The surface we are looking at belongs to a Bet v I/Major latex protein domain-containing protein from Stephania. It is a patch where a proline-rich loop runs into a helix, with hydrophobic side chains flanked by aspartates. The binder covering it was a 123-residue nanobody, numbered here sequentially along its chain.

The target sequence: MAQLSRQHVLEVESEIKCPADAFYDLLKNKIIDTPILFPEIYKSSKVLQGDGKSLGSVMHWVYVIDAKSDQYLEVKGKLTEADDEKRSLTYTAVGGDVLKTHKSFAARVSVTPKSKGSSIVKWSIIYEKLNEDDPNPLPYCDIFAGITSKYDAHFHNNHQVIN

The starting nanobody: QLQLQESGPGLVKPSETLSLTCTVSGGSISNSADIWGWIRQPPGKGLEWIGDIIYSGITDYNPSLENRVTISVDTSKNQFSLKLSSVTAADTAVYYCARARFLTGEYSRYDVRGQGTLVTVSS

The two are predicted to dock like this:
């Protein structure tokens, strides 16, 4: 857990039955499509800067913290790491609701092979809180694990070509 | 009204495991926006965060305690629990369970807390 004096890390892992390169490519190219693949949580998205796939791209998501909530949140996420060799992407918040309670907030995903046609997907939330007494952002672990689950289902269904 | 109540033995021998349960009433533990926590206050000292859990089972622990702490949830009983292994006299404290709400991207401090239970570690 968190190795810097002011910075913390929350992690969640999921095993999926997809080849690592294929799933990584799906995430990298289709992360802007979360409102289509995960509409329970993600309500809209758009690219604000860049192409949505390359370093420096800025994307905007509107989402809810829980499927039953009608309180809409937003985040502007900048792609600050894209390492195709390590199959790793980092989206750093540059605006939105998470920065009302955090000095910094970033989501990193990595996809590593486990065995024949299976992979481990790890989401890491890297954050610093504005108020040390506030709880850590555990609910985002469920949101990011949900992204993995929905994109894995999409990969296997091979039924929906979005764009 | 949401209420939290700690239960468990008030006396634990050194090297044994401290075990507490928090029973939630007047509301459901099964809410992905709620964070369920354990905190403690040793005699004459400030509050110390032990760890948190959400209803899916994902946990986050104080690094100083993580080798000895396990927090778990039983949604069917509307309860969550604390186990702290290998206790010493330094673990004597009033232990509280608590809820924090994380609904709008805003955090609040733990807004509902149990009455607390004293656990004494003694031979």
């Amino acid at each position: 857990m968190a190795q810097l004096s002011r910075q913390h890390v929350l992690e969640v892992e999921s095993e999926i039955k997809c080849p690592a390169d294929a799933f990584y490519d799906l995430l990298k190219n289709k992360i802007i499509d979360t409102p289509i693949l995960f509409p329970e949580i993600y309500k809209s998205s758009k690219v604000l800067q860049g192409d949505g796939k390359s370093l420096g791209s800025v994307m905007h998501w509107v989402y809810v913290i829980d499927a039953k909530s009608d309180q809409y949140l937003e985040v502007k996420g900048k792609l600050t790491e894209a390492d195709d060799e390590k199959r790793s992407l980092t989206y750093t918040a540059v605006g939105g609701d998470v920065l009302k309670t955090h000095k910094s907030f970033a989501a990193r995903v990595s996809v590593t092979p486990k065995s024949k046609g299976s992979s481990i997907v790890k989401w890491s939330i890297i954050y610093e809180k504005l108020n040390e007494d506030d709880p850590n952002p555990l609910p985002y672990c469920d949101i990011f694990a949900g992204i993995t689950s929905k994109y894995d289902a999409h990969f296997h269904n091979n039924h929906q070509v979005i764009n | 009204q949401l209420q939290l109540q700690e239960s468990g033995p008030g006396l634990v021998k050194p090297s044994e495991t401290l075990s507490l349960t928090c029973t939630v009433s007047g509301g459901s533990i099964s809410n992905s926006a709620d964070i369920w926590g354990w905190i403690r206050q040793p005699p004459g000292k400030g509050l110390e965060w032990i760890g948190d859990i959400i209803y899916s089972g994902i946990t986050d622990y104080n690094p100083s305690l993580e080798n000895r702490v396990t927090i778990s949830v039983d949604t069917s009983k509307n309860q969550f629990s604390l186990k702290l292994s290998s206790v010493t006299a330094a673990d004597t404290a009033v232990y509280y369970c608590a809820r924090a709400r994380f609904l709008t991207g805003e955090y609040s401090r733990y807004d509902v807390r149990g009455q607390g239970t004293l656990v004494t570690v003694s031979s």

Initially, the binder's CDR1 met target Asp66 and Pro139, CDR2 lay around target Leu138, and CDR3 followed the target's Asp133 to Tyr140 stretch. Each design mutated the reference, meaning the best nanobody so far. All structures and binding effects here were predicted by computer, and none was measured at the bench.

## Design 1

Phe102 to Trp, in CDR3, was inferior by the score. The phenylalanine had nestled among target Ile65, Pro137, Pro139 and Tyr140, whereas the tryptophan variant could not be placed reliably. Perhaps that hydrophobic hollow was too tight for a double ring.

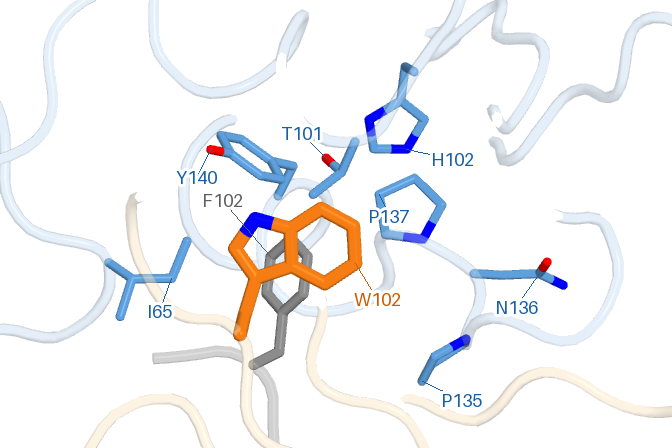
Phe102 to Trp, with the old side chain gray, the new one orange, and target residues including Ile65, Pro137 and Tyr140 blue. Dashes in these pictures mark polar contacts in a single prediction; some don't hold up in repeat predictions, and the text doesn't count them.

## Design 2

Gly105 to Lys, in CDR3, was expected to give a stronger binder and became the reference. Glycine had only grazed target Thr101. Lysine hydrogen-bonded to the target's Tyr72 backbone and lay against its Leu73 and Asp97, so length and positive charge plausibly suited this acidic spot. Binder Ile54 also gained contact with target Asp142.

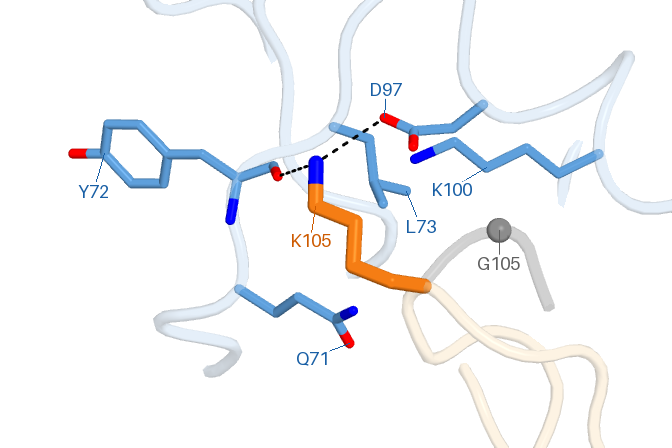
Gly105 to Lys near target Tyr72, Leu73 and Asp97, with the old binder laid onto the new pose.

## Design 3

With Asp52 to Gln, in CDR2, the nanobody was expected to be a weaker binder. Aspartate had brushed target Leu138, and glutamine brushed both that residue and Asn136. Such faint contacts did not explain the loss.

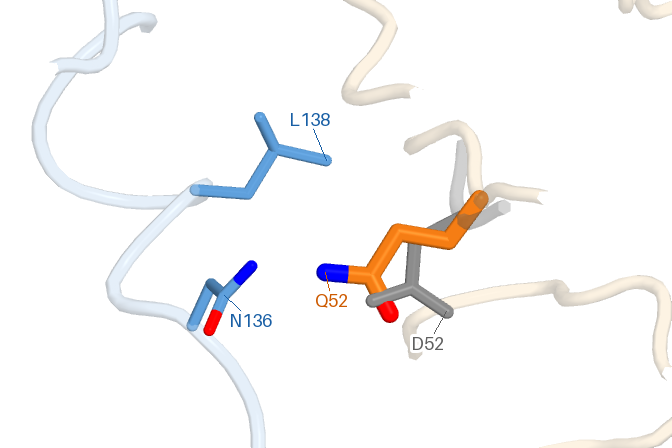
Asp52 to Gln beside target Asn136 and Leu138.

## Design 4

Ser32 to Ala in CDR1 and Asp60 to Ser in CDR2 were together superior by the score, and both were kept. Alanine lost a side-chain hydrogen bond to target Asp66 but retained the backbone bond and rested against it. Binder Ser60 still hydrogen-bonded to target Asn136, while giving up target Leu10. Shedding negative charge near an acidic surface may have helped, though neither mutation was tested alone.

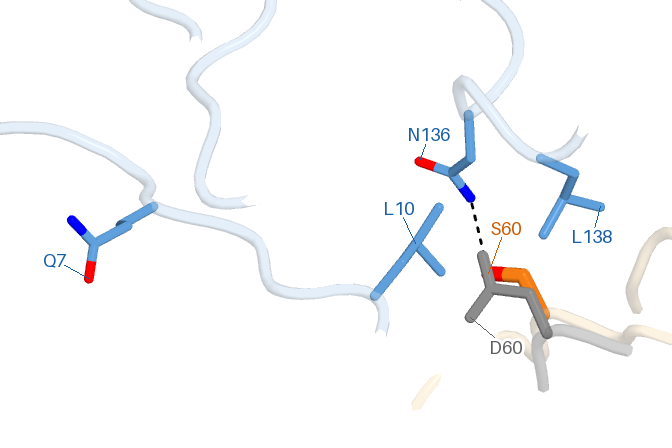
Asp60 to Ser among target Leu10, Asn136 and Leu138.

## Design 5

Pairing Asp52 to Arg in CDR2 with Phe102 to Asp in CDR3 proved far inferior by the score. Binder Asp52 had made only light contacts, while Phe102 had filled its hydrophobic hollow. The variant yielded no trustworthy pose. Burying a charge there would probably be costly, but the bulky arginine could also have contributed.

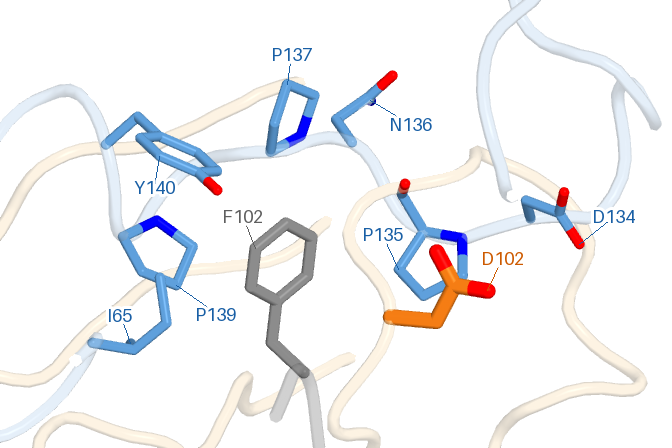
Phe102 to Asp near target Ile65, Pro137 and Tyr140, with the variant laid onto the earlier pose.

## Design 6

Ile35 to Val in CDR1, with Arg109 to Gly in CDR3, was expected to make a much weaker binder. Valine kept target Pro139 and added Pro135, which binder Phe102 also reached. Glycine, like arginine before it, merely skimmed the target loop. The contacts left this large drop unexplained.

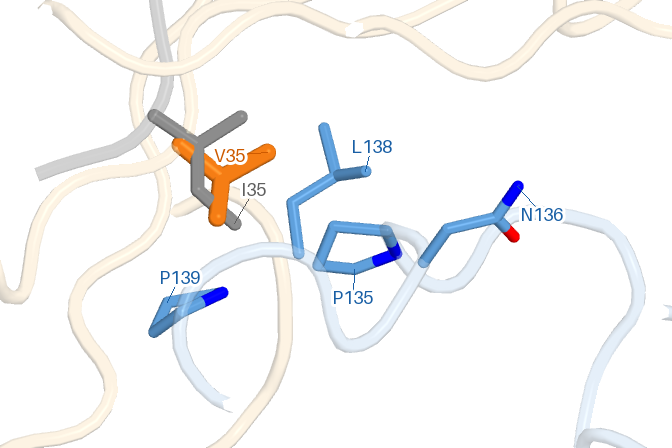
Ile35 to Val facing target Pro135 and Pro139.

## Design 7

Ile54 to Phe, in CDR2, was far inferior by the score. Isoleucine had sat against target Leu138 and Pro139, and with phenylalanine no dependable pose emerged. Both are hydrophobic, which suggested a problem of size or shape.

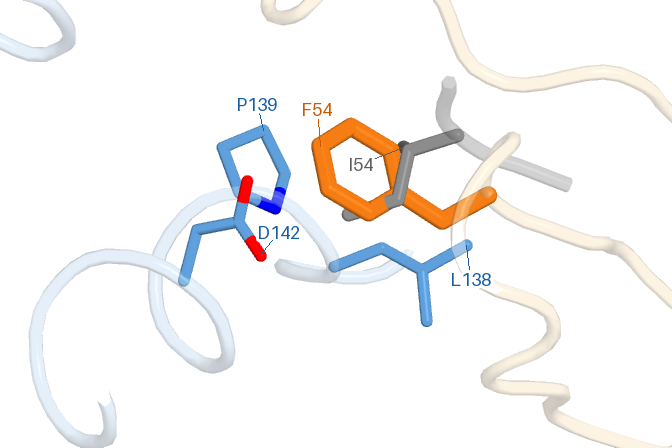
Ile54 to Phe beside target Leu138, Pro139 and Asp142.

## Design 8

Ala32 to Trp in CDR1 and Arg109 to Tyr in CDR3 gave what was expected to be a much weaker binder. Tryptophan touched target Asp66 and Ser69, but alanine's backbone hydrogen bond to Asp66 disappeared. Tyrosine retained only a glancing contact with target Pro135. The lost bond, the lost charge or both may have mattered.

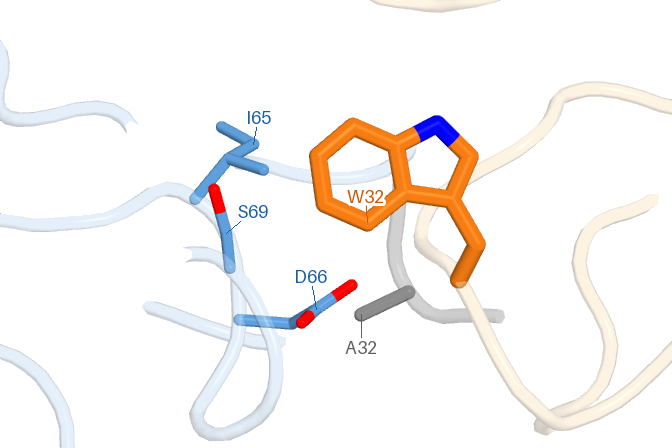
Ala32 to Trp near target Asp66 and Ser69, with the old binder laid onto the new pose.

## Design 9

Leu103 to Gly and Tyr107 to Ser, both in CDR3, were jointly superior by the score and entered the reference. Leucine had grazed target Gln71, and glycine instead grazed target Ile65 and Leu73. Serine surrendered most of tyrosine's packing against target Thr101, Asp134 and Pro135, and binder Phe102 lost target Ile65. Thinner contacts did not explain a gain, although the trimmed loop may have settled more easily.

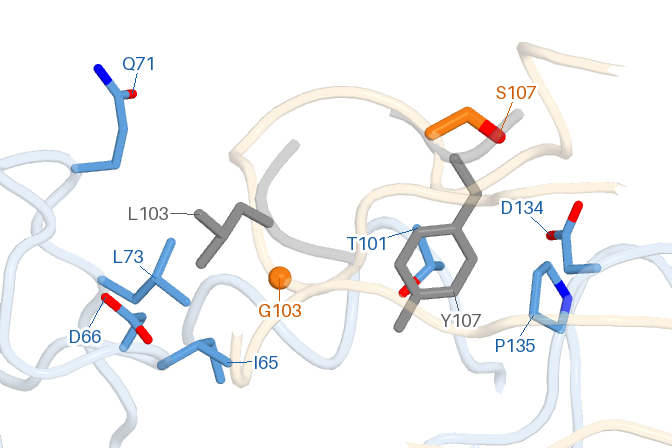
Leu103 to Gly and Tyr107 to Ser, with target Gln71, Leu73, Thr101 and Asp134.

## Design 10

Arg109 to Gly, now on its own, was inferior by the score. In the current reference, this CDR3 arginine formed a salt bridge with target Asp134. Glycine hardly reached that residue or Pro135, and the missing charge pair was a likely cause.

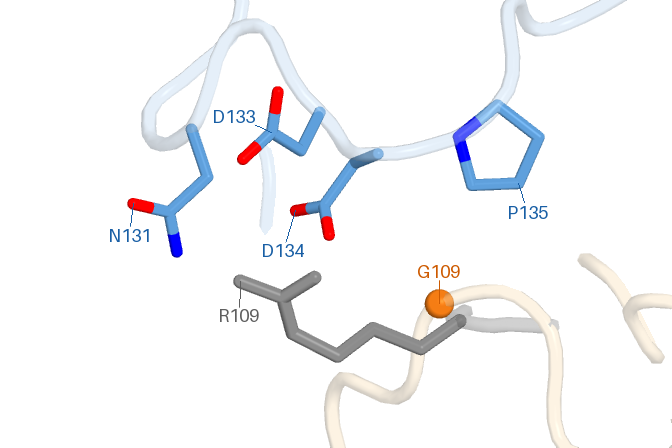
Arg109 to Gly opposite target Asp133, Asp134 and Pro135.

## Design 11

Changing Lys105 to Tyr, in CDR3, was expected to produce a weaker binder. Lysine here made only light contact with target Asp97 and Lys100, as did tyrosine, which also brushed target Gln71. The contacts said little, but attraction to Asp97 may have been lost.

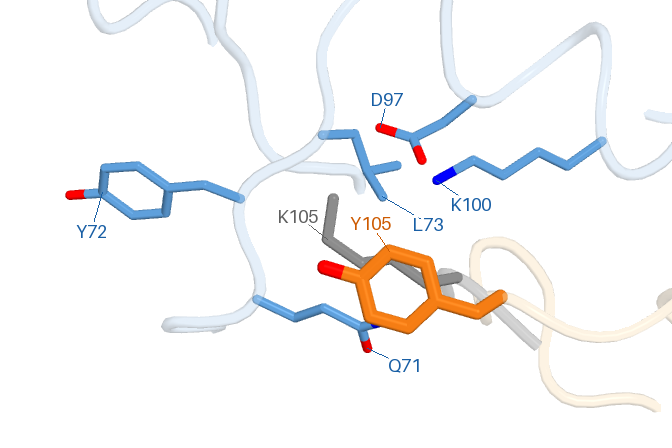
Lys105 to Tyr near target Gln71, Asp97 and Lys100.

## Design 12

Ser60 to Asp in CDR2, combined with Arg109 to Gly in CDR3, came out inferior by the score. Aspartate kept the hydrogen bond to target Asn136 and recovered target Leu10, while binder Phe102 regained target Ile65. The salt bridge to target Asp134 vanished again, which might alone have accounted for the decline.

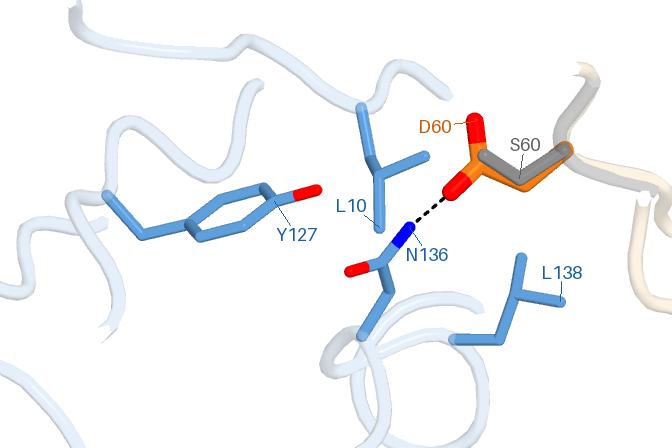
Ser60 to Asp among target Leu10, Asn136 and Leu138.

## Design 13

Glu106 to Ser, in CDR3, was about level by the score, so the reference stood. Both side chains scarcely met target Thr101, consistent with a position that contributed little.

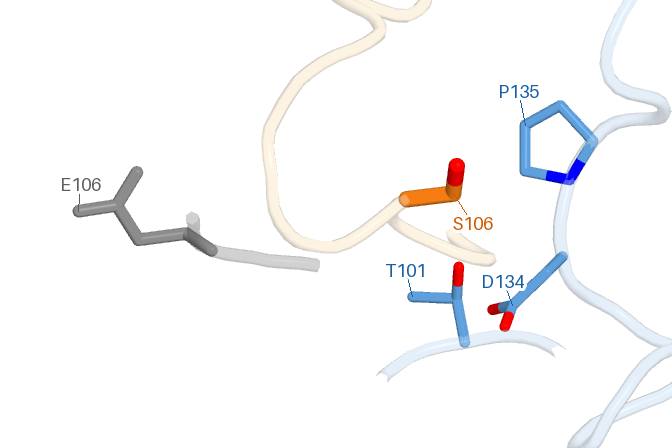
Glu106 to Ser near target Thr101, with the old binder laid onto the new pose.

## Design 14

Ile58 to Met in CDR2 and Arg109 to Met in CDR3 were together expected to yield a weaker binder. Binder Met58 kept target Cys141 and added Val12, but uncharged Met109 could not form the salt bridge to target Asp134. That loss may have outweighed any benefit from extra packing.

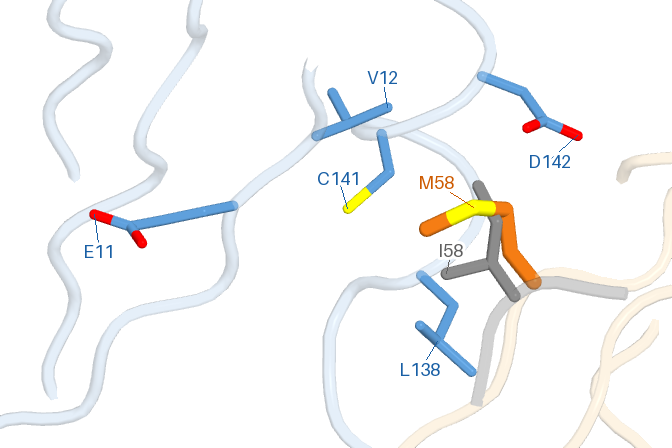
Ile58 to Met beside target Val12 and Cys141.

## Design 15

Ile35 to Val, this time alone, was superior by the score and was kept. The shorter CDR1 side chain held target Pro139 and exchanged Pro135 for Leu138. Binder Phe102 gained target Ile65, Pro135 and Asn136 while losing Tyr140, and binder Ala32 lost its backbone bond to target Asp66. Removing one carbon may have let the interface reseat. Design 6 had also carried valine, but alongside Gly109 and on an earlier CDR3.

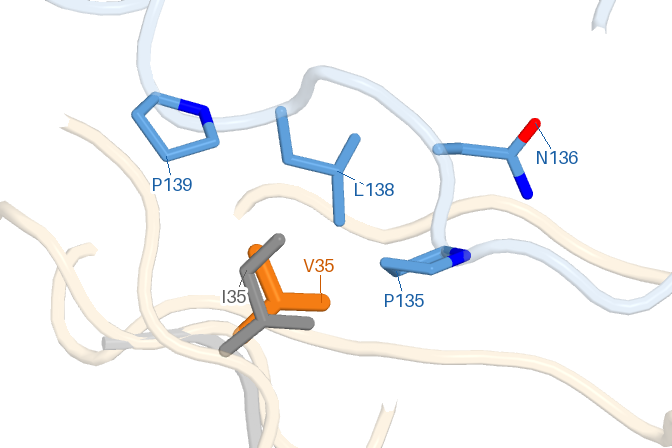
Ile35 to Val against target Pro135, Leu138 and Pro139.

## What the predictions favored

Design 15 was the overall best, far superior to the start by the score, with a confidently predicted interface. It carried Ser32 to Ala, Ile35 to Val, Asp60 to Ser, Leu103 to Gly, Gly105 to Lys and Tyr107 to Ser.

Its sequence: QLQLQESGPGLVKPSETLSLTCTVSGGSISNAADVWGWIRQPPGKGLEWIGDIIYSGITSYNPSLENRVTISVDTSKNQFSLKLSSVTAADTAVYYCARARFGTKESSRYDVRGQGTLVTVSS

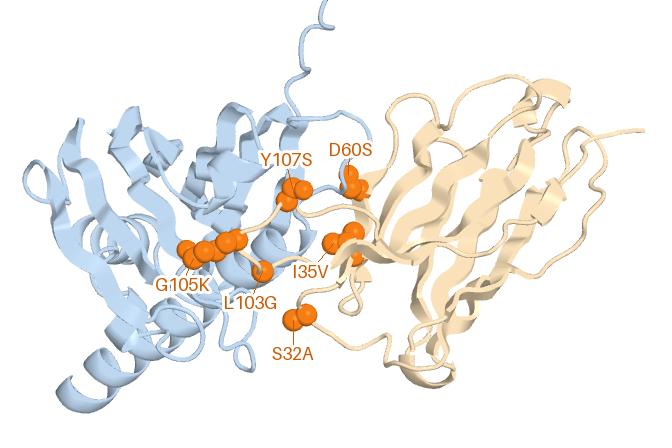
The final complex, with the target pale blue, the binder pale orange and side chains that differ from the start as orange spheres.

The predictions favored moderately sized hydrophobic groups over the target's Pro135 to Cys141 stretch: binder Val35, Ile54, Ile58, Ala100 and Phe102, supported by Trp49 and Tyr110. Short polar side chains supplied hydrogen bonds, from binder Asp52 to target Asn136 and from binder Ser56 to target Asp142.

They also favored positive charge facing the aspartates. Binder Lys105 ended up bonded to target Asp97 and the Tyr72 backbone, despite the like charge of target Lys100 nearby. Every design replacing binder Arg109 was inferior, although its salt bridges came and went. Small residues were preferred at binder positions 32 and 60, and at 103 and 107, with those gains seen only in pairs.

The changes to avoid in the binder, by these predictions, were bulkier aromatic side chains at 54 or 102, longer replacements for Asp52, removal of the charge at 105 or 109, and probably a charge at 102.